Side-chain edits in a minibinder against a bacterial TRAM domain-containing protein

The starting design is a helical minibinder of 92 residues: NKKKELRKIIKILDEKLANEELTAEELLKFMKKSIKIIKNREADIDDAQYAFNMMSLAFYYLIEKGKLSKSQIKELKKAQKEMAKELKKALQ

Its target is a bacterial TRAM domain-containing protein, or possibly one domain of it: MARPRPEKQQEETKPAPAQPATRTVLSMQLRIGDRFSDETGAWEVVGRPYTTEGGKIVHARVQRVGQPASVEVRSWDAFKRISVRRATTEEGS

Modelled complex:
Amino acid sequence: MARPRPEKQQEETKPAPAQPATRTVLSMQLRIGDRFSDETGAWEVVGRPYTTEGGKIVHARVQRVGQPASVEVRSWDAFKRISVRRATTEEGS
Amino acid sequence: NKKKELRKIIKILDEKLANEELTAEELLKFMKKSIKIIKNREADIDDAQYAFNMMSLAFYYLIEKGKLSKSQIKELKKAQKEMAKELKKALQ
Repeated sequence: MARPRPEKQQEETKPAPAQPATRTVLSMQLRIGDRFSDETGAWEVVGRPYTTEGGKIVHARVQRVGQPASVEVRSWDAFKRISVRRATTEEGS
Repeated sequence: NKKKELRKIIKILDEKLANEELTAEELLKFMKKSIKIIKNREADIDDAQYAFNMMSLAFYYLIEKGKLSKSQIKELKKAQKEMAKELKKALQ
């Protein structure tokens, strides 16, 4: 499985219009509001992650962007890194 | 104010996992602190559940990296079970 190259953050030239920053996080580090894409479309995390299998498997409720009735549980291996678009948070800056 | 203590632990764990800097001694210390906080009813229940899940992942991470002695595995497993027990009590 090919791993995408991490994108260098543009910290200069004030690209103000693109506010959701792209970052790569562990699956347990997903936050409500994070958006990610896969072969089936664009998704948004809507539940705080939790684990099963003694920490080996991470789960989170997600929904298709723009389709609130599409909630399902998505699962990842604990060490899976996920590229997400995350809105700027005041504590995160 | 006291609810912030567990959030601080979660933040430190998050950073150490992201940087691959977490040690068994640190994880055990965080588990024991978290048990005390939960026992004393000093944590938001959602934060306590999140901390337990994060520490379970951290424990698995250390096992997979081969960074644990047999003694450390035993101690961490015991702490994990105690945290689960206290979390269950707090949910009642």

All structures and binding effects described here are computed, and none is measured. The binder sits on the target mainly through helix 3. Its Tyr50, Met54 and Leu57 gather around target Met28, and its Tyr60, Tyr61 and Glu64 around target Phe79. Binder Asp47 forms a salt bridge with target Arg48, while binder Asn53 hydrogen-bonds to target Thr51. From helix 1, Asp14 hydrogen-bonds to target Gln29. Each design is made from, and compared with, the parent sequence, meaning the most favorable one up to that point.

1. Editing Tyr50 to Lys and Leu57 to His is predicted to be deleterious. In the parent sequence, Tyr50 lies against target Met28 and Arg48 and hydrogen-bonds to the Met28 backbone, while Leu57 touches target Met28 and Ala78. The design cannot be placed reliably, but more polar side chains plausibly suit the methionine poorly, and lysine may be repelled by the arginine.

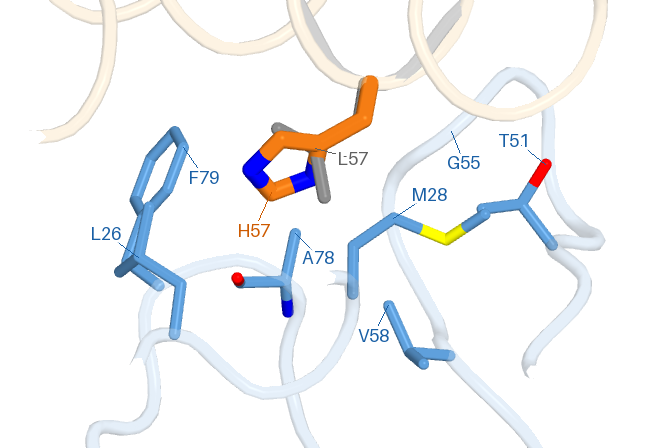
Leu57 to His is overlaid on the parent pose, with the old side chain gray, the new one orange, and target residues including Met28 and Ala78 blue. Throughout, dashed lines are the polar contacts of just the one model drawn; the text goes by what most predictions agree on, which may be fewer bonds.

2. With Tyr50 to Phe and Tyr60 to Glu, predicted binding is weaker. The first edit removes a hydroxyl able to form hydrogen bonds, and the second replaces a ring that rests against target Gly55, Lys56, Ala78 and Phe79. Either loss could matter, and the new arrangement is too uncertain to separate them.

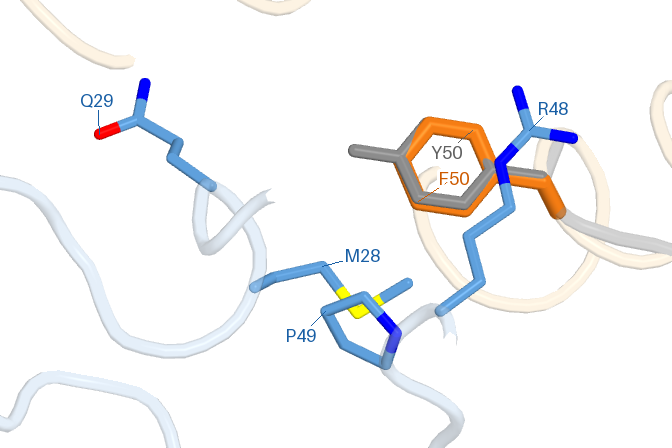
Tyr50 to Phe is overlaid on the parent pose near target Met28 and Arg48.

3. Ala18 to Phe is expected to enhance affinity. The alanine, in helix 1, only grazes target Gln29 and Arg81, whereas the ring settles against Gln29, probably burying more surface. This design becomes the parent sequence.

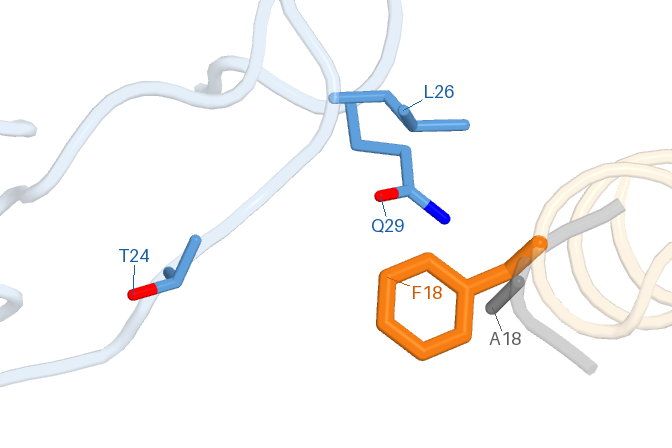
Ala18 to Phe is shown with target Thr24, Leu26 and Gln29.

4. The design combining Tyr50 to Trp and Tyr61 to Phe comes out far behind in the prediction. In the parent sequence, Tyr50 meets target Met28 and Arg48, and Tyr61 meets target Phe79. Although both positions stay aromatic, no dependable binding geometry emerges.

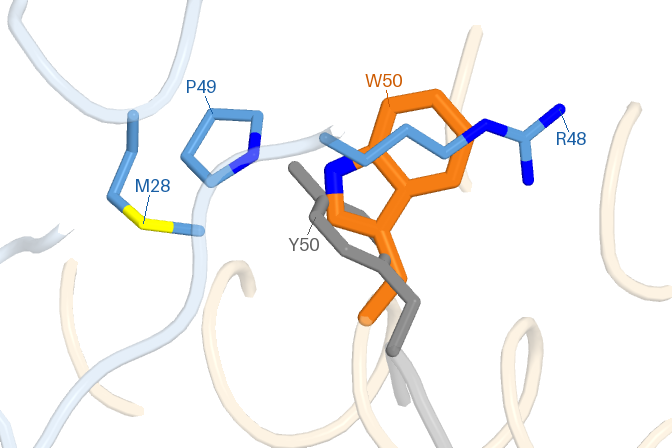
Tyr50 to Trp appears beside target Met28, Arg48 and Pro49.

5. Tyr50 to Trp alone is predicted to be strongly deleterious. The placement is again uncertain, but the larger indole may be unable to fit beside target Met28 and Arg48 or to reproduce the hydrogen bond to the Met28 backbone. This edit could account for the previous result, leaving the effect of Phe61 unknown.

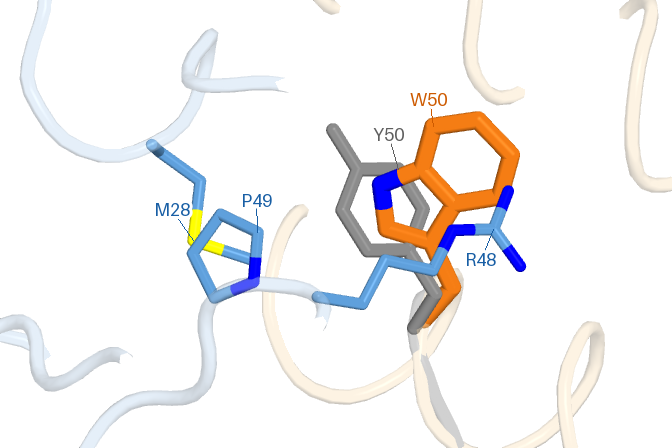
Tyr50 to Trp is superimposed on the parent pose with target Met28, Arg48 and Pro49.

6. Pairing Leu17 to Val with Leu57 to Phe is predicted to be beneficial. Position 17 has no persistent target contact before or after. Leu57 touches target Met28, Ala78 and Phe79, while Phe57 keeps the first two and reaches target Leu26 and Val58. Fuller coverage of this nonpolar patch is the likely explanation, though the edits are not separated. Both are carried forward, despite the loss of the hydrogen bond from binder Tyr50 to target Met28.

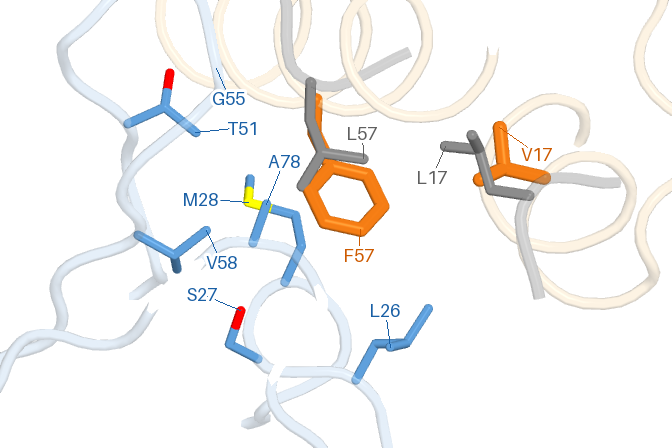
Leu57 to Phe and Leu17 to Val are shown with target Leu26, Met28, Val58 and Ala78.

7. Glu64 to Gln is predicted to be neutral. These similarly shaped side chains both lean on target Phe79, which suggests that the charge matters little here. The parent sequence keeps Glu64.

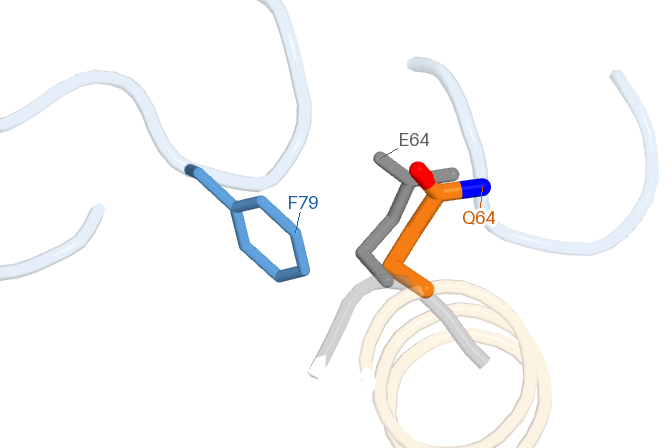
Glu64 to Gln is drawn beside target Phe79.

8. Tyr60 to Leu together with Glu64 to Val is expected to reduce affinity greatly. Both original residues contact target Phe79, and Tyr60 also spans target Gly55, Lys56 and Ala78. Leucine may cover these loops less well than a flat ring, but the design has no trustworthy placement to confirm this.

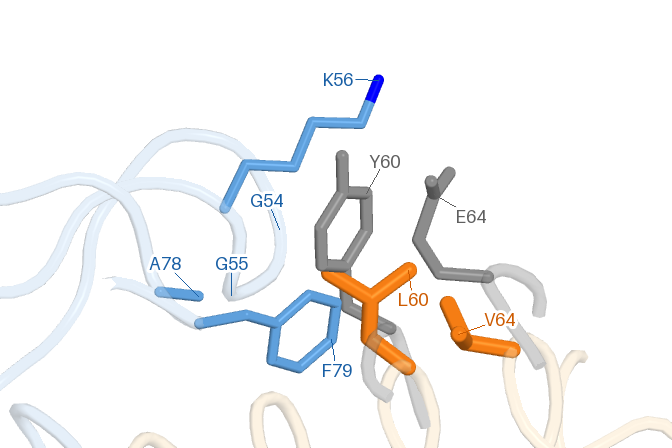
Tyr60 to Leu and Glu64 to Val appear with target Gly55, Lys56, Ala78 and Phe79.

9. After Phe18 to Ser and Phe57 to Leu, predicted binding is much weaker. In the parent sequence, both rings touch target Leu26 and Met28, one from helix 1 and the other from helix 3. Shrinking both presumably uncovers this nonpolar surface, although the new contacts cannot be assigned.

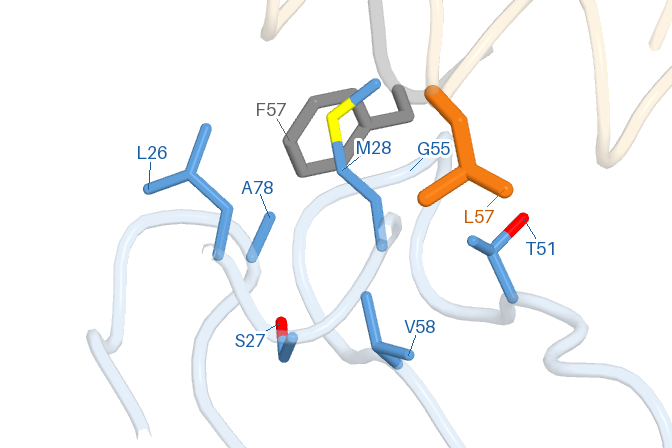
Phe57 to Leu is shown among target Leu26, Met28, Val58 and Ala78.

10. Phe57 to Tyr comes out behind in the prediction. The ring still meets target Met28, Val58 and Ala78 and gains a hydrogen bond to the Ala78 backbone, but it loses target Leu26. The bond may not repay the cost of fitting a hydroxyl into a largely nonpolar site.

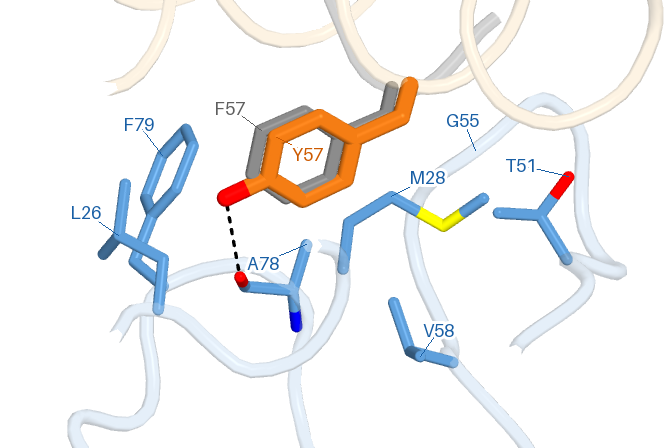
Phe57 to Tyr is drawn with target Leu26, Met28, Val58 and Ala78.

11. Asp14 to Ser gives stronger predicted binding. By this stage the aspartate only brushes target Gln29, whereas serine rests against it and forms a backbone hydrogen bond. Binder Phe18 also reaches target Val25, and binder Asp46 gains a backbone hydrogen bond to target Arg48. The smaller, uncharged residue may allow a closer approach, and it is retained.

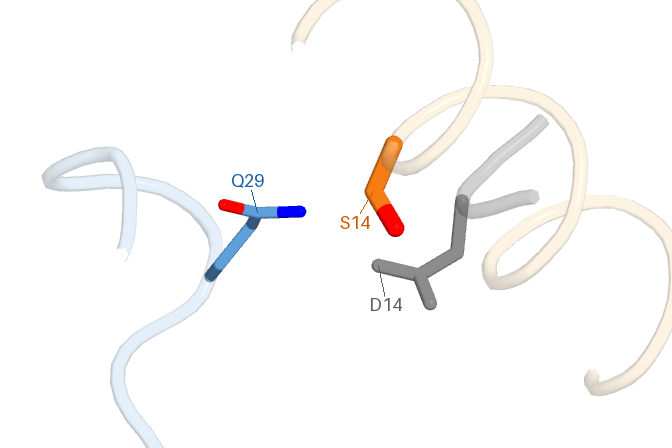
Asp14 to Ser appears next to target Gln29.

12. Phe18 to Ile is expected to reduce affinity. The ring touches target Val25, Leu26, Gln29 and Arg81, of which isoleucine keeps only Gln29, and binder Tyr60 loses target Ala78. A side chain that branches next to the backbone may fit this site awkwardly.

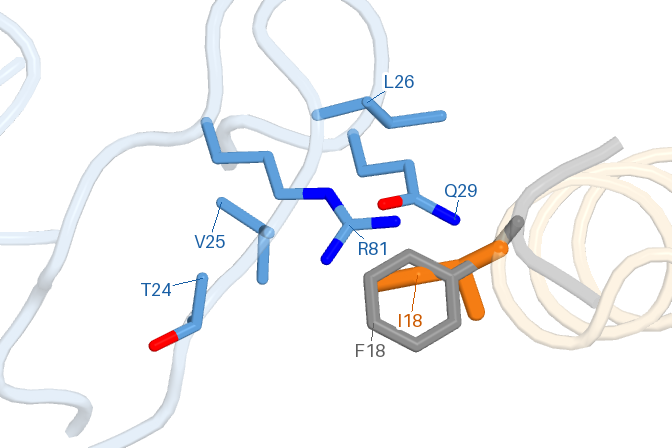
Phe18 to Ile is shown with target Val25, Leu26, Gln29 and Arg81.

13. Combining Phe18 to Val with Asn53 to Gln is predicted to be highly deleterious. Binder Asn53 lies against the target's own Tyr50 and hydrogen-bonds to both the backbone and side chain of target Thr51. The longer glutamine could upset that geometry, and valine branches as isoleucine does. The design's position on the target is unresolved, and neither edit can be singled out.

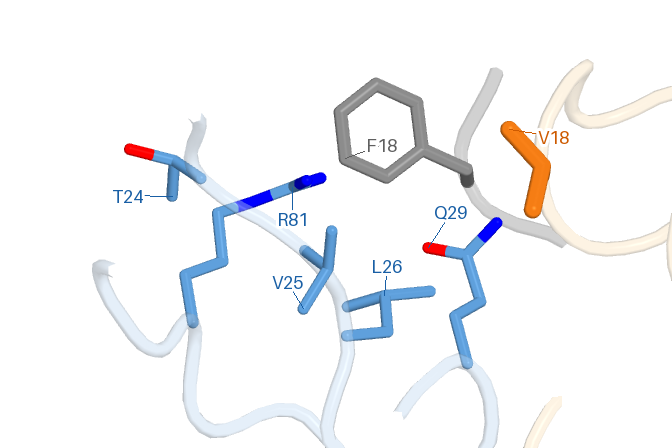
Phe18 to Val is drawn near target Val25, Leu26, Gln29 and Arg81.

14. Glu64 to Val, on its own, comes out ahead in the prediction. Valine keeps the contact with target Phe79 and probably offers its ring a better nonpolar partner. Elsewhere, binder Val17 reaches target Leu26, and binder Tyr50 regains its hydrogen bond to the target Met28 backbone. The edit joins the parent sequence and points to Tyr60 to Leu as the likely liability in design 8.

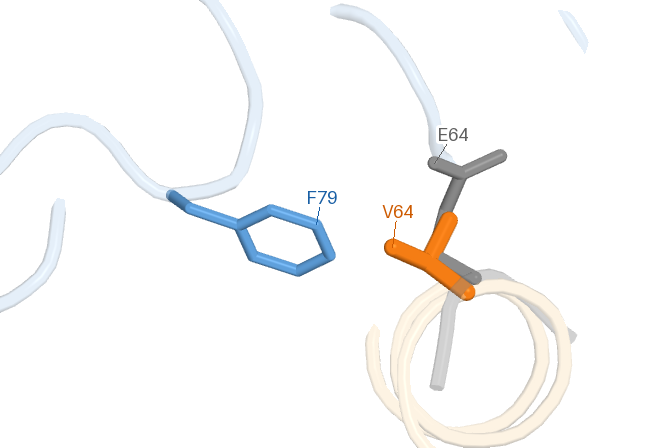
Glu64 to Val is shown beside target Phe79.

15. With Tyr50 to Ser and Phe57 to Leu, predicted binding is far weaker. Serine hydrogen-bonds to target Arg48 but gives up the tyrosine's packing against target Met28, Arg48 and Pro49, along with its bond to the Met28 backbone. Leucine keeps target Met28 and Ala78 but loses Leu26 and Val58. The lost packing apparently outweighs both the new bond and an added contact between binder Asn53 and target Thr51.

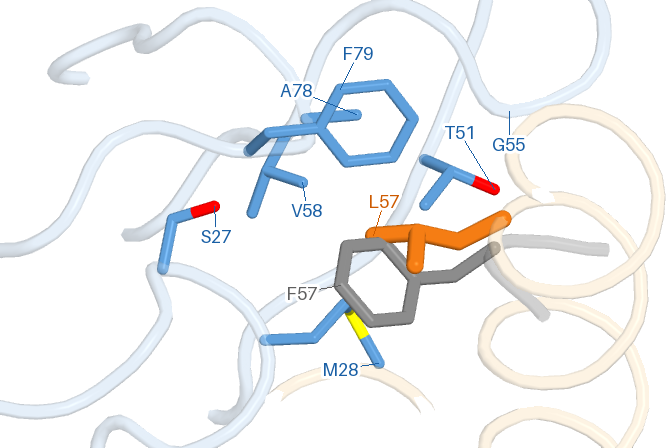
Phe57 to Leu appears with target Met28, Val58, Ala78 and Phe79.

16. Val64 to Ala is predicted to be deleterious. Alanine still touches target Phe79, presumably over less surface. Helix 1 also loosens: Ser14 and Val17 lose their packing against target Gln29 and Leu26, respectively, and Phe18 loses a backbone hydrogen bond to target Arg81.

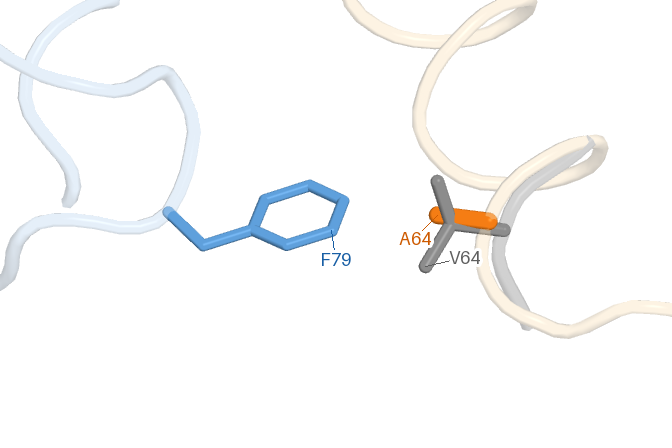
Val64 to Ala is drawn next to target Phe79.

17. Glu15 to Asp with Phe18 to Ala is expected to enhance affinity. Position 15 only skims target Gln29 in either form. Alanine trades the ring's packing against target Val25, Leu26, Gln29 and Arg81 for marginal contact. Binder Ser14 exchanges packing for a hydrogen bond to target Gln29, Val17 leaves target Leu26, and binder Tyr50 loses its bond to target Met28. These contacts do not explain the gain, and neither edit can be credited alone. Both are kept.

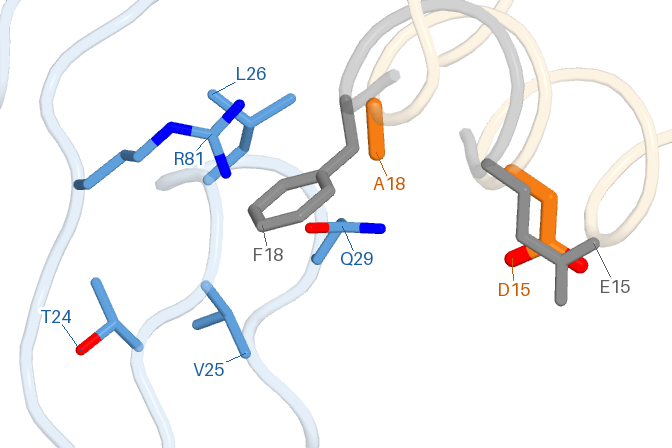
Phe18 to Ala and Glu15 to Asp are shown with target Val25, Leu26, Gln29 and Arg81.

Design 17 is the best overall, with a confidently modelled interface, and comes out far ahead of the start in the prediction. It carries Asp14 to Ser, Glu15 to Asp, Leu17 to Val, Leu57 to Phe and Glu64 to Val, with position 18 back at alanine.

Its sequence is: NKKKELRKIIKILSDKVANEELTAEELLKFMKKSIKIIKNREADIDDAQYAFNMMSFAFYYLIVKGKLSKSQIKELKKAQKEMAKELKKALQ

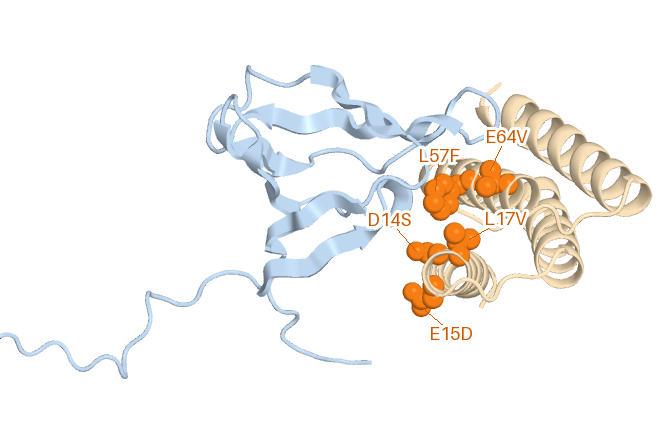
The final complex is shown with the target pale blue, the binder pale orange, and side chains that differ from the start as orange spheres.

Against this target, the predictions favor an interface carried by binder helix 3, with closely fitted aromatic side chains. They prefer tyrosine at position 50 against target Met28, Arg48 and Pro49, phenylalanine at 57 over target Leu26, Met28, Val58 and Ala78, and tyrosine at 60 across target Gly55, Lys56 and Phe79, although much of this evidence comes from paired edits. Beside target Phe79, position 64 does better with valine than with glutamate or alanine. Binder Asp47 and Asn53 keep their polar links to target Arg48 and Thr51, and binder Met54 and Tyr61 add packing, but none of these is edited in isolation.

In helix 1, the predictions favor a small polar serine at 14, facing target Gln29. Position 18 follows no simple size rule: phenylalanine helps in one background, yet alanine paired with Asp15 does better in another. The predictions disfavor tryptophan at 50, tyrosine at 57 and isoleucine at 18, as well as designs that give up the rings at 50, 57 or 60, even in exchange for a new hydrogen bond.